The binder covers a surface made mostly of loops, with short stretches of helix and strand, on a heavy-metal-associated domain-containing protein from Bacteroidota. Aspartates and lysines lie there among small nonpolar side chains.

Target sequence: MRSVKKSATMAIAIVTFLAFTAFTNYKTETVKIQTSAVCGSCESTLKTALSKVDGIKSVSLNVDNAVLTVKYDSKQADTDKIRKAISLAGYDADDVKADPTAYENLHSCCKKDAVH

Starting antibody Fv: VH: QVQLTESGPGLVAPSQSLSITCTVSGFSLTSVEIHWVRQPPGKGLEWLVVITWRATPFYNSALKSRLSISKDNSKSQVFLKMNSLQTDDTAMYYCARLDPINYWGQGTTLTVSS VL: DIELTQSPATLSVTPGDSVSLSCRASQSISEHLHWYQQKSHESPRLLIKYAKKLESGIPSRFSGSGSGTDFTLSINSVETEDFGMYFCQQDYRYPSTFGGGTKLEIK

Here is the predicted structure of the unmutated complex.
């Protein structure tokens, strides 16, 4: 029965495709956040801080304009959690100011008044 | 020594626009934020706007449709504009550097009157 | 926006009294709360930054406490130069906000 084999092959492909799409159907969102980061070492600090937030997929800093691009699972994280994590790492995050203790602990080259 | 000085028109008619300049000395605008705060006669302080060191503005939510801010780092100047003035915009207008070291200008009075 | 509520609106005291001024935030602002004094016809003067940190040149009779939503400015043994307006301000998140103020007046 060739039609039954074709139907079974299509059903297996549909099941594996549905399982694959279910695996990849996490709602990935992207946010761009203006930070106070001033140097390339700031990216490593921010990546480490955001790695502690569940649902973060990728973190990339544009050092020329200090914009952090964050991809995240919107079921596990949101932009407020991301901004707070940036603040607790010692950087401003849009309208959220840096935690003052974390800011003071930054390496001098990472502070707002640093000379490049 | 650090100094901030506000310069404005003093008296303006209703519906006109306000332009106030904050001139700073003793520090660079490239590493600090500058705030504008106003105080109507006999009343409290109202925060208006900040311009960040990267020139990103954040505005008072109730006033944002009428406010704009810009700066010129090379001239050490910050510019506040407010449109559609009304009599209740009559106030002392201050520019200030609020963190981490706090400095205020003397203020400039704006009177909005026919 | 984060609302700051100061209480009381007015304190009438005799020099030598000790007083406490309250500032309550509508949501947690951690320690991003600053206290200002303003005398008639003057610009505001910072007294306390980050809830507890006494600004340089401010007398030690001033102190601050609190974190989160509840903050207190204390003046131990009020002096005649202390009469005037007191404002709290938050810069945890923009837009920044001031409290409505407390007037400290002589008896």
């Amino acid at each position: 029965m060739r039609s039954v084999k074709k139907s079974a092959t299509m059903a297996i492909a549909i099941v594996t495709f549905l399982a694959f799409t279910a695996f990849t159907n996490y709602k990935t969102e992207t946010v761009k956040i203006q930070t106070s980061a001033v140097c390339g070492s700031c990216e490593s600090t921010l990546k480490t801080a955001l790695s502690k937030v569940d649902g973060i997929k990728s973190v990339s800093l544009n050092v020329d304009n200090a914009v952090l691009t964050v991809k995240y699972d919107s079921k596990q994280a949101d932009t407020d959690k991301i901004r707070k994590a940036i603040s607790l790492a010692g950087y401003d995050a849009d309208d959220v100011k840096a935690d003052p203790t974390a800011y003071e602990n930054l390496h001098s080259c990472c502070k707002k008044d640093a000379v490049h | 020594q650090v100094q901030l000085t506000e310069s404005g028109p003093g008296l303006v008619a209703p519906s006109q626009s306000l332009s106030i300049t904050c001139t700073v000395s003793g520090f660079s605008l490239t590493s600090v934020e500058i705030h504008w705060v106003r105080q109507p006669p006999g009343k409290g302080l109202e925060w208006l706007v900040v311009i960040t060191w990267r020139a990103t503005p954040f505005y008072n939510s109730a006033l944002k449709s009428r406010l704009s801010i810009s700066k010129d780092n090379s001239k050490s100047q910050v510019f506040l504009k407010m449109n559609s003035l009304q009599t209740d915009d009559t106030a002392m207008y201050y520019c200030a550097r609020l963190d981490p070291i706090n400095y205020w200008g003397q203020g400039t009075t704006l009177t909005v009157s026919s | 926006d984060i609302e700051l509520t100061q209480s009381p609106a007015t304190l009438s005291v005799t020099p030598g009294d000790s007083v406490s001024l309250s500032c309550r935030a509508s949501q947690s602002i951690s320690e991003h709360l600053h206290w200002y004094q303003q005398k008639s016809h003057e610009s505001p003067r910072l007294l306390i930054k980050y809830a507890k940190k006494l600004e340089s040149g401010i007398p030690s009779r001033f102190s601050g406490s609190g974190s989160g939503t509840d903050f207190t400015l204390s003046i131990n043994s009020v002096e005649t130069e202390d009469f005037g307006m007191y404002f709290c301000q938050q810069d945890y998140r923009y837009p920044s906000t001031f409290g409505g103020g407390t007037k400290l007046e002589i008896k």

Binder residues are marked VH or VL and numbered sequentially along each chain, without an antibody numbering scheme; unmarked residues belong to the target. Every structure and effect on binding here is a computed estimate, presumably a reasonable one, and none has been measured. Each design is compared with its parent, the best design up to that point.

## VL positions 50 and 94

What happens when two tyrosines change in VL Tyr50Val/Tyr94Trp? The design scores below the parent, which is kept. VL Val50 in CDR-L2 still rests on Pro100. VL Trp94 in CDR-L3 keeps the backbone hydrogen bond with Asp95 and the packing on Asp95 and Lys97, but lacks the tyrosine's hydrogen bond to Lys97. VH Glu33 also moves its salt bridge from Lys97 to Lys112. Weaker polar pairing with Lys97 may outweigh some new packing nearby, though neither replacement can be blamed alone.

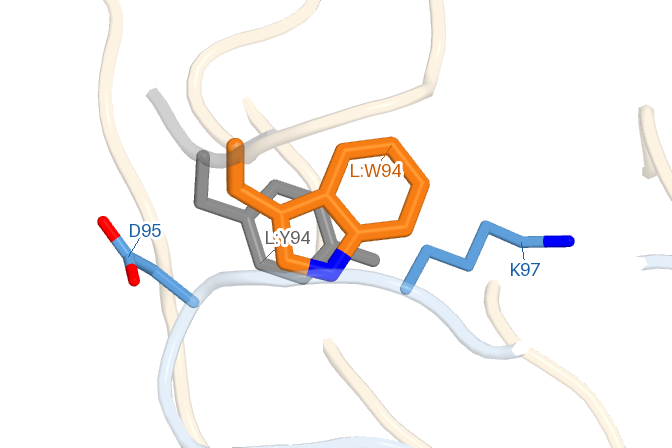
VL Tyr94Trp beside Asp95 and Lys97, with the old side chain gray, the new one orange and target residues blue. The close-ups each come from a single predicted structure, whose polar contacts are dashed; a bond that most other predictions lack is treated as absent in the text.

## VL position 93

How does VL Arg93His fare in CDR-L3? It is predicted to destabilize the complex severely and is dropped. The arginine forms salt bridges with Asp80 and Asp95 and lies against Asp95 and Val96, despite the like charge of nearby Arg83. With histidine, the binder cannot be placed reliably. A shorter, mostly neutral side chain probably cannot hold both aspartates.

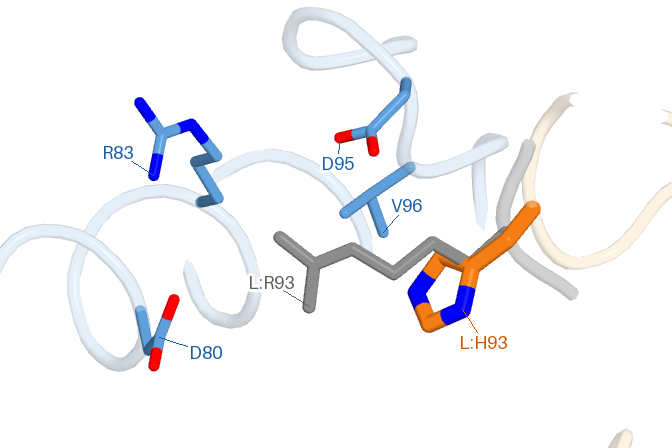
VL Arg93His with the target's Asp80, Arg83, Asp95 and Val96.

## VH position 98 and VL position 92

What comes of changing both CDR3 loops with VH Leu98Asp/VL Tyr92Gln? The pair is predicted to stabilize the complex, and this design becomes the parent. The leucine had no lasting contact, whereas VH Asp98 forms a salt bridge with Lys112, as VH Glu33 now does too. VL Gln92 preserves the backbone hydrogen bond with Lys97. Added negative charge near the target's lysines is a plausible cause, but the two contributions cannot be separated.

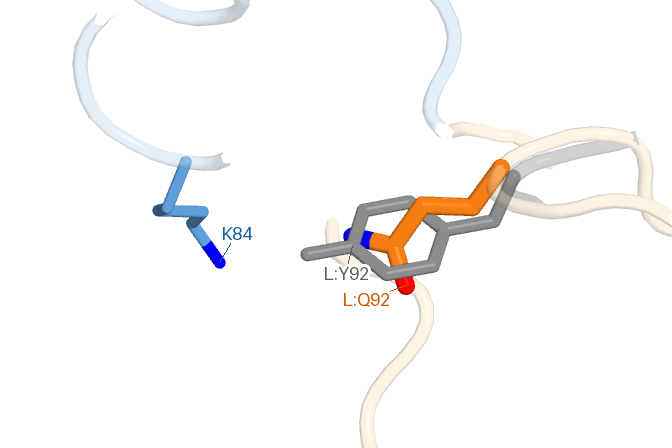
VL Tyr92Gln shown with the target's Lys84.

## VL position 32

Does a flexible, nonpolar side chain suit CDR-L1 in VL His32Met? The replacement is predicted to be harmless but no help, so the parent stays. The histidine lies against Lys97 in this parent, while methionine leans on Pro100. One modest contact seems to substitute for another.

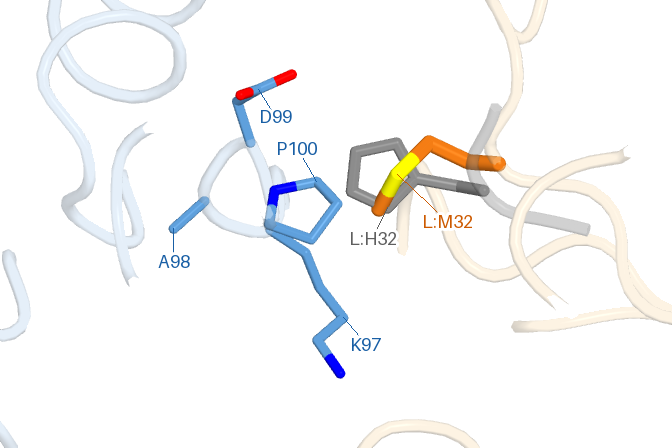
VL His32Met near the target's Lys97, Ala98, Asp99 and Pro100.

## VL position 93 again

What does a small polar residue do in VL Arg93Thr? This design scores far below the parent and is set aside. No dependable binding arrangement emerges. Threonine has neither the charge nor the reach with which arginine joins Asp80 and Asp95, which likely explains the loss.

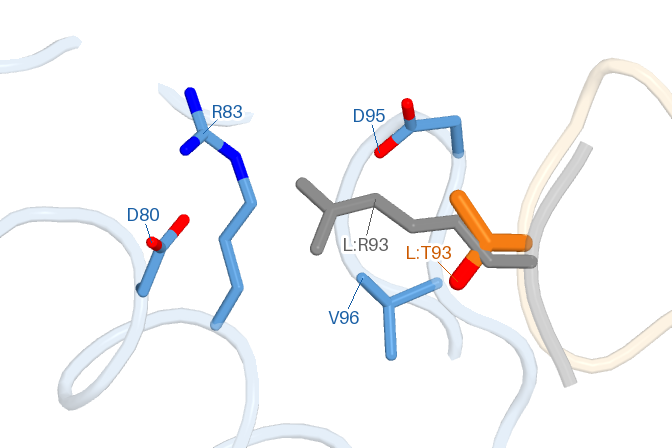
VL Arg93Thr with the target's Asp80, Arg83, Asp95 and Val96.

## VH position 98

Does the length of the CDR-H3 acid matter in VH Asp98Glu? The design scores about level with the parent, and aspartate is retained. Glutamate gives up the salt bridge to Lys112 and finds no regular partner. That particular bridge therefore looks dispensable: any benefit from this position may come from simply having negative charge in the area.

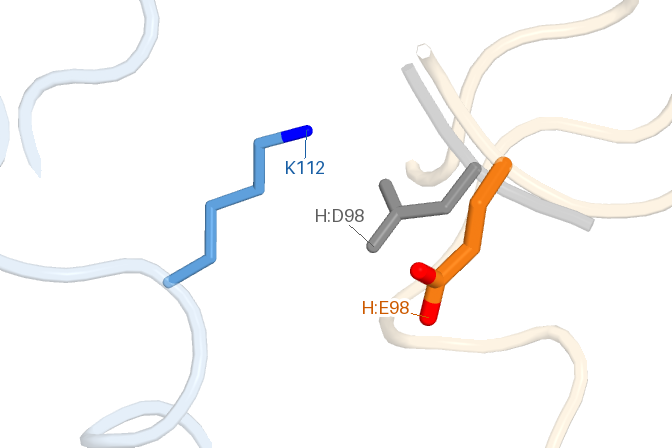
VH Asp98Glu and the target's Lys112.

## VH positions 56 and 58

How does CDR-H2 respond to VH Thr56Asn/Phe58Leu? The result is expected to be a weaker binder and is not carried forward. VH Asn56 reaches Gln34, where threonine had no persistent contact. VH Leu58, however, only grazes Asp94, while phenylalanine lay across Asp94 and Asp95. Losing the broad ring may be the cost, although the paired change leaves that uncertain.

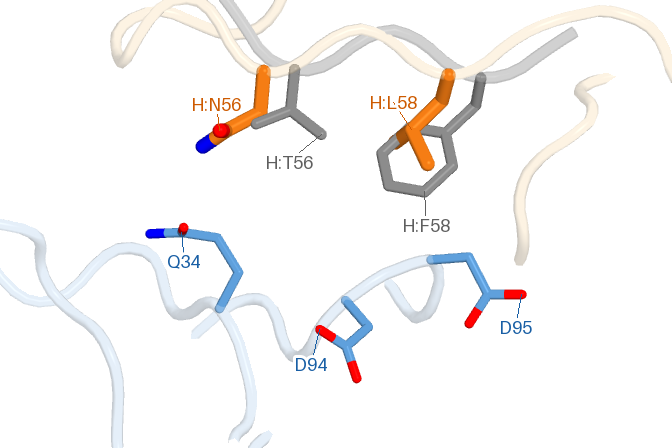
VH Thr56Asn/Phe58Leu with the target's Gln34, Asp94 and Asp95.

## VH position 31

What follows from adding a ring to CDR-H1 with VH Ser31Phe? The replacement is predicted to be harmful, so serine stays. Serine just brushes Lys112 and Asp113, whereas phenylalanine packs against Val115 and His116 at the target's C terminus. These contacts do not explain the decline, a reminder that extra packing need not improve a design.

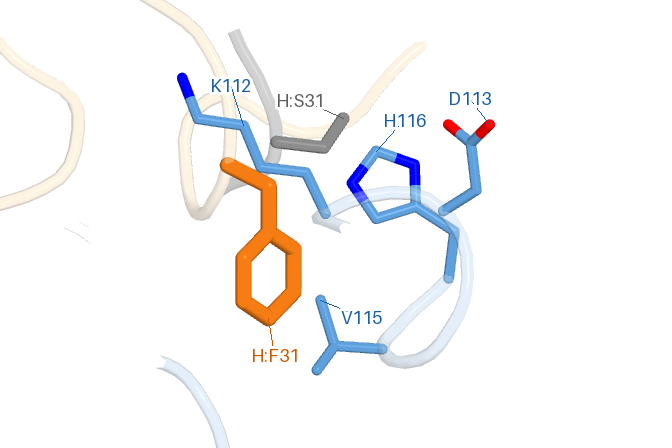
VH Ser31Phe near the target's Lys112, Asp113, Val115 and His116.

## VH position 53

What about a smaller aromatic in CDR-H2, VH Trp53Phe? This design is expected to be a stronger binder and takes over as parent. Both rings sit against Ser36, Val38, Lys112 and Val115, so the partners alone give no reason for the gain. Perhaps the compact, wholly nonpolar phenyl ring fits more comfortably among the valines and the lysine's hydrocarbon stem.

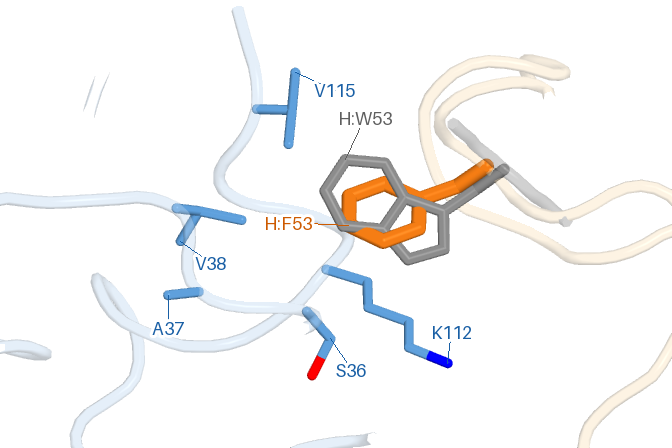
VH Trp53Phe among the target's Ser36, Ala37, Val38, Lys112 and Val115.

## VH positions 30 and 54

How do two valines behave in VH Thr30Val/Arg54Val? They are predicted to destabilize the complex greatly, and neither is kept. In CDR-H1, VH Val30 loses threonine's faint contact with Lys112 and Val115. In CDR-H2, VH Arg54 hydrogen-bonded to the Ala37 backbone and rested on Ala66, while valine merely skims Gln34. The binder shifts, and VL Arg93 stops packing against Asp95. Valine's side chain cannot donate a hydrogen bond, so a lost anchor is plausible, though either replacement could contribute.

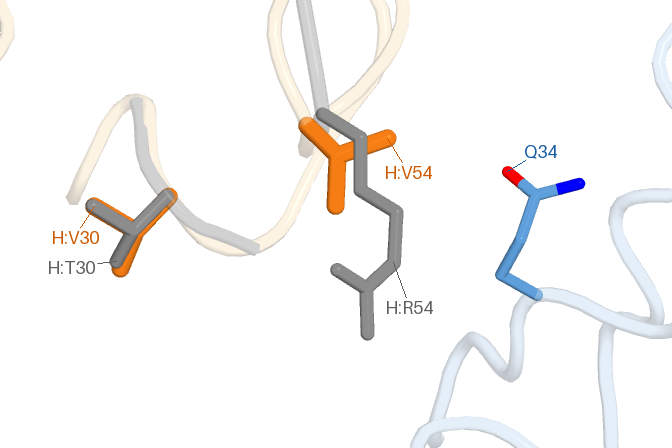
VH Thr30Val/Arg54Val near the target's Gln34, with the old binder laid onto the new pose.

## VH position 58

What happens when VH Phe58Gly removes a side chain? The design scores far below the parent and is discarded. Contact with Asp94 and Asp95 disappears, and VH Phe53 comes away from Val115, although VL His32 gains contact with Pro100. Together with the earlier leucine design, this suggests that the ring's flat surface matters. Glycine may also loosen CDR-H2.

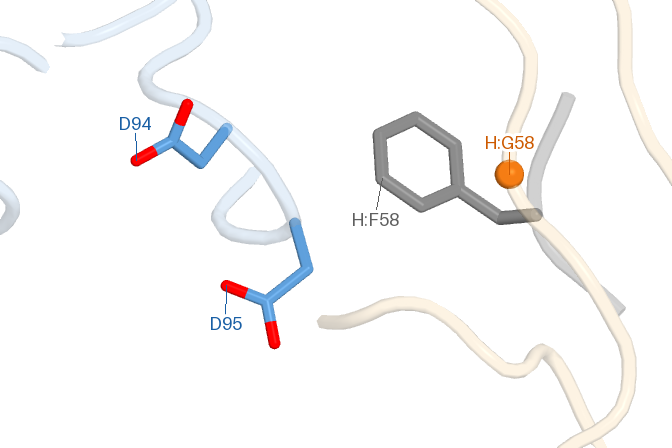
VH Phe58Gly beside the target's Asp94 and Asp95.

## VH position 54 and VL position 50

What is the effect of altering both CDR2 loops with VH Arg54Pro/VL Tyr50Glu? The pair is predicted to be very harmful, leaving the parent in place. The binder has no trustworthy placement, so its new contacts are unknown. Proline cannot reproduce arginine's hydrogen bond to Ala37 and may distort the loop, while glutamate is probably a poorer partner than tyrosine for nonpolar Pro100. Either or both could be responsible.

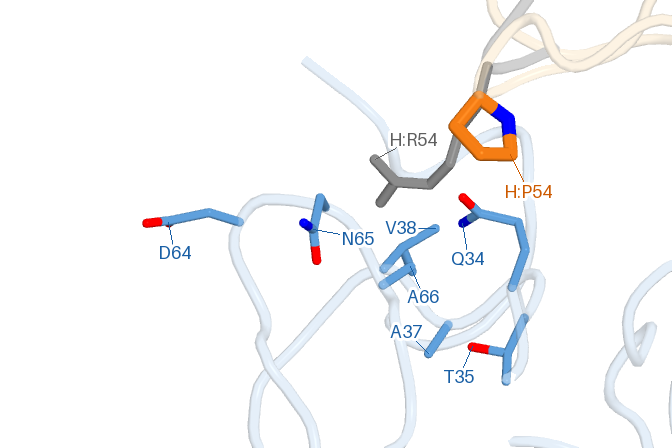
VH Arg54Pro, laid onto the parent's pose, with target residues including Ala37, Asp64, Asn65 and Ala66.

## Glutamine at VL position 93

Can a long, neutral side chain serve in VL Arg93Gln? The design is expected to be a weaker binder, and arginine remains. Glutamine makes only glancing contact with Asp95 and Val96, and both salt bridges are gone. The setback is milder than those with histidine and threonine, but all three point to a need for positive charge with a long reach.

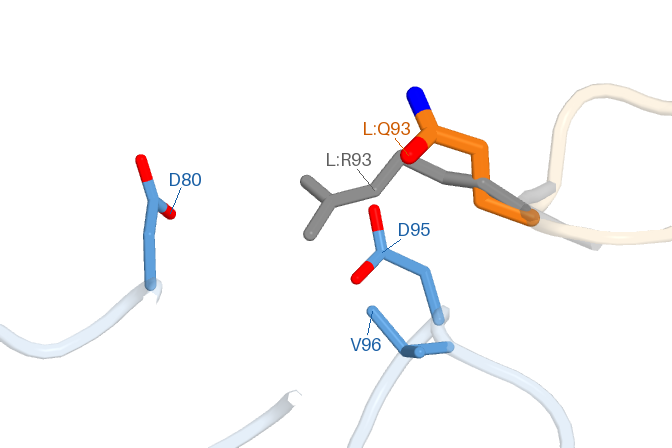
VL Arg93Gln with the target's Asp80, Asp95 and Val96.

## VL position 94

How does CDR-L3 take a small amide in VL Tyr94Asn? The replacement is predicted to destabilize the complex sharply and is rejected. Tyrosine lay against Asp95 and Lys97 while its backbone bonded to that of Asp95; with asparagine, the binder's position becomes uncertain. The ring may support this backbone pairing, which survived with tryptophan.

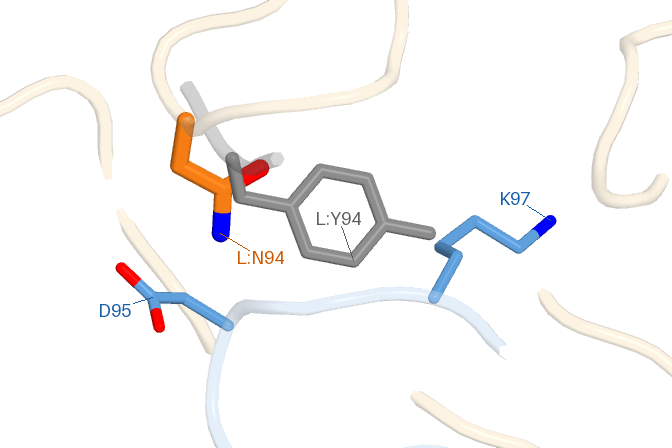
VL Tyr94Asn, laid onto the parent's pose, beside the target's Asp95 and Lys97.

## VH position 33

What does shortening an acid in CDR-H1 do in VH Glu33Asp? It is predicted to be helpful, giving a new parent. Both acids form a salt bridge with Lys112 and sit near the like-charged Asp92. Elsewhere, VH Arg54 gains a hydrogen bond to the Asp64 backbone. The shorter side chain may let the neighboring loop settle closer, although its own contacts do not account for the gain.

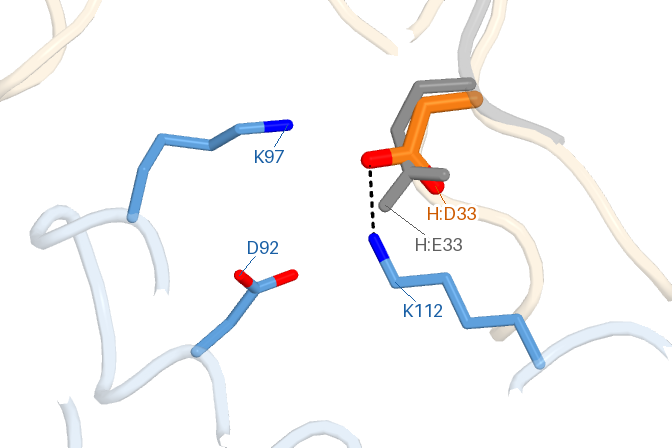
VH Glu33Asp with the target's Asp92, Lys97 and Lys112.

## VL position 31

Does removing a charge from CDR-L1 matter in VL Glu31Thr? The design scores about the same as the parent, which is retained. Glutamate had no stable partner, and threonine only brushes Pro100. VH Arg54 loses its bond to Asp64 at no evident cost, which cautions against giving that bond much weight.

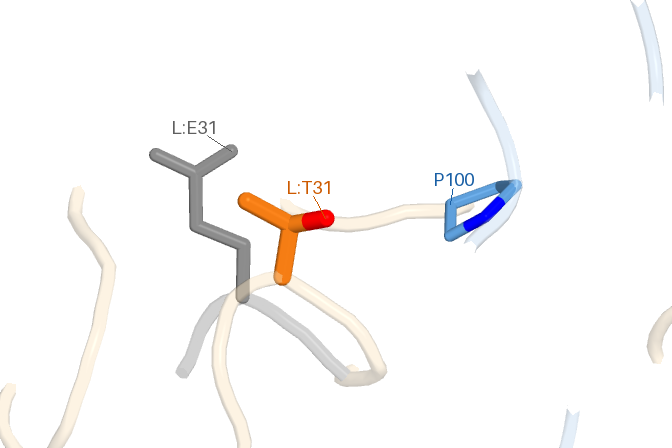
VL Glu31Thr near the target's Pro100.

## What the target wants

The best design carries VH Glu33Asp/Trp53Phe/Leu98Asp and VL Tyr92Gln. It scores far above the starting design, and its interface is predicted with confidence.

Its sequence: VH: QVQLTESGPGLVAPSQSLSITCTVSGFSLTSVDIHWVRQPPGKGLEWLVVITFRATPFYNSALKSRLSISKDNSKSQVFLKMNSLQTDDTAMYYCARDDPINYWGQGTTLTVSS VL: DIELTQSPATLSVTPGDSVSLSCRASQSISEHLHWYQQKSHESPRLLIKYAKKLESGIPSRFSGSGSGTDFTLSINSVETEDFGMYFCQQDQRYPSTFGGGTKLEIK

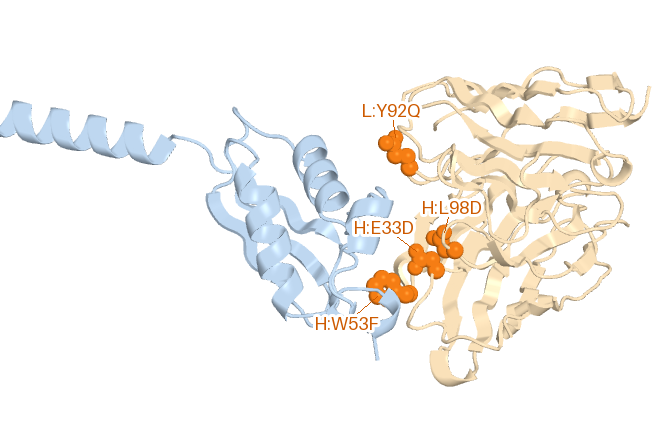
The whole final complex, with the target pale blue, the binder pale orange and side chains that differ from the start as orange spheres.

The predictions favor a CDR-L3 that lies along the target from Asp95 to Lys97. VL Gln92 and VL Tyr94 pair with the backbone, the tyrosine ring adds packing, and VL Arg93 bridges Asp80 and Asp95. In CDR-H2, they favor phenylalanine at VH 53 against Val38 and Val115, an aromatic ring at VH 58 over Asp94 and Asp95, and probably arginine at VH 54 to bond with the target's backbone.

Acids appear to suit the target's lysines. In the final model VH Asp33 pairs with Lys112, while VH Asp98 now joins VH Asp99 at Lys97. VL positions 31 and 32 look more forgiving.

The predictions argue against replacing VL Arg93 with a shorter, uncharged residue, removing the ring at VH 58 or VL 94, or putting a bulky ring at VH 31. Replacing VH Arg54 or VL Tyr50 also looks risky, though that evidence comes only from paired replacements.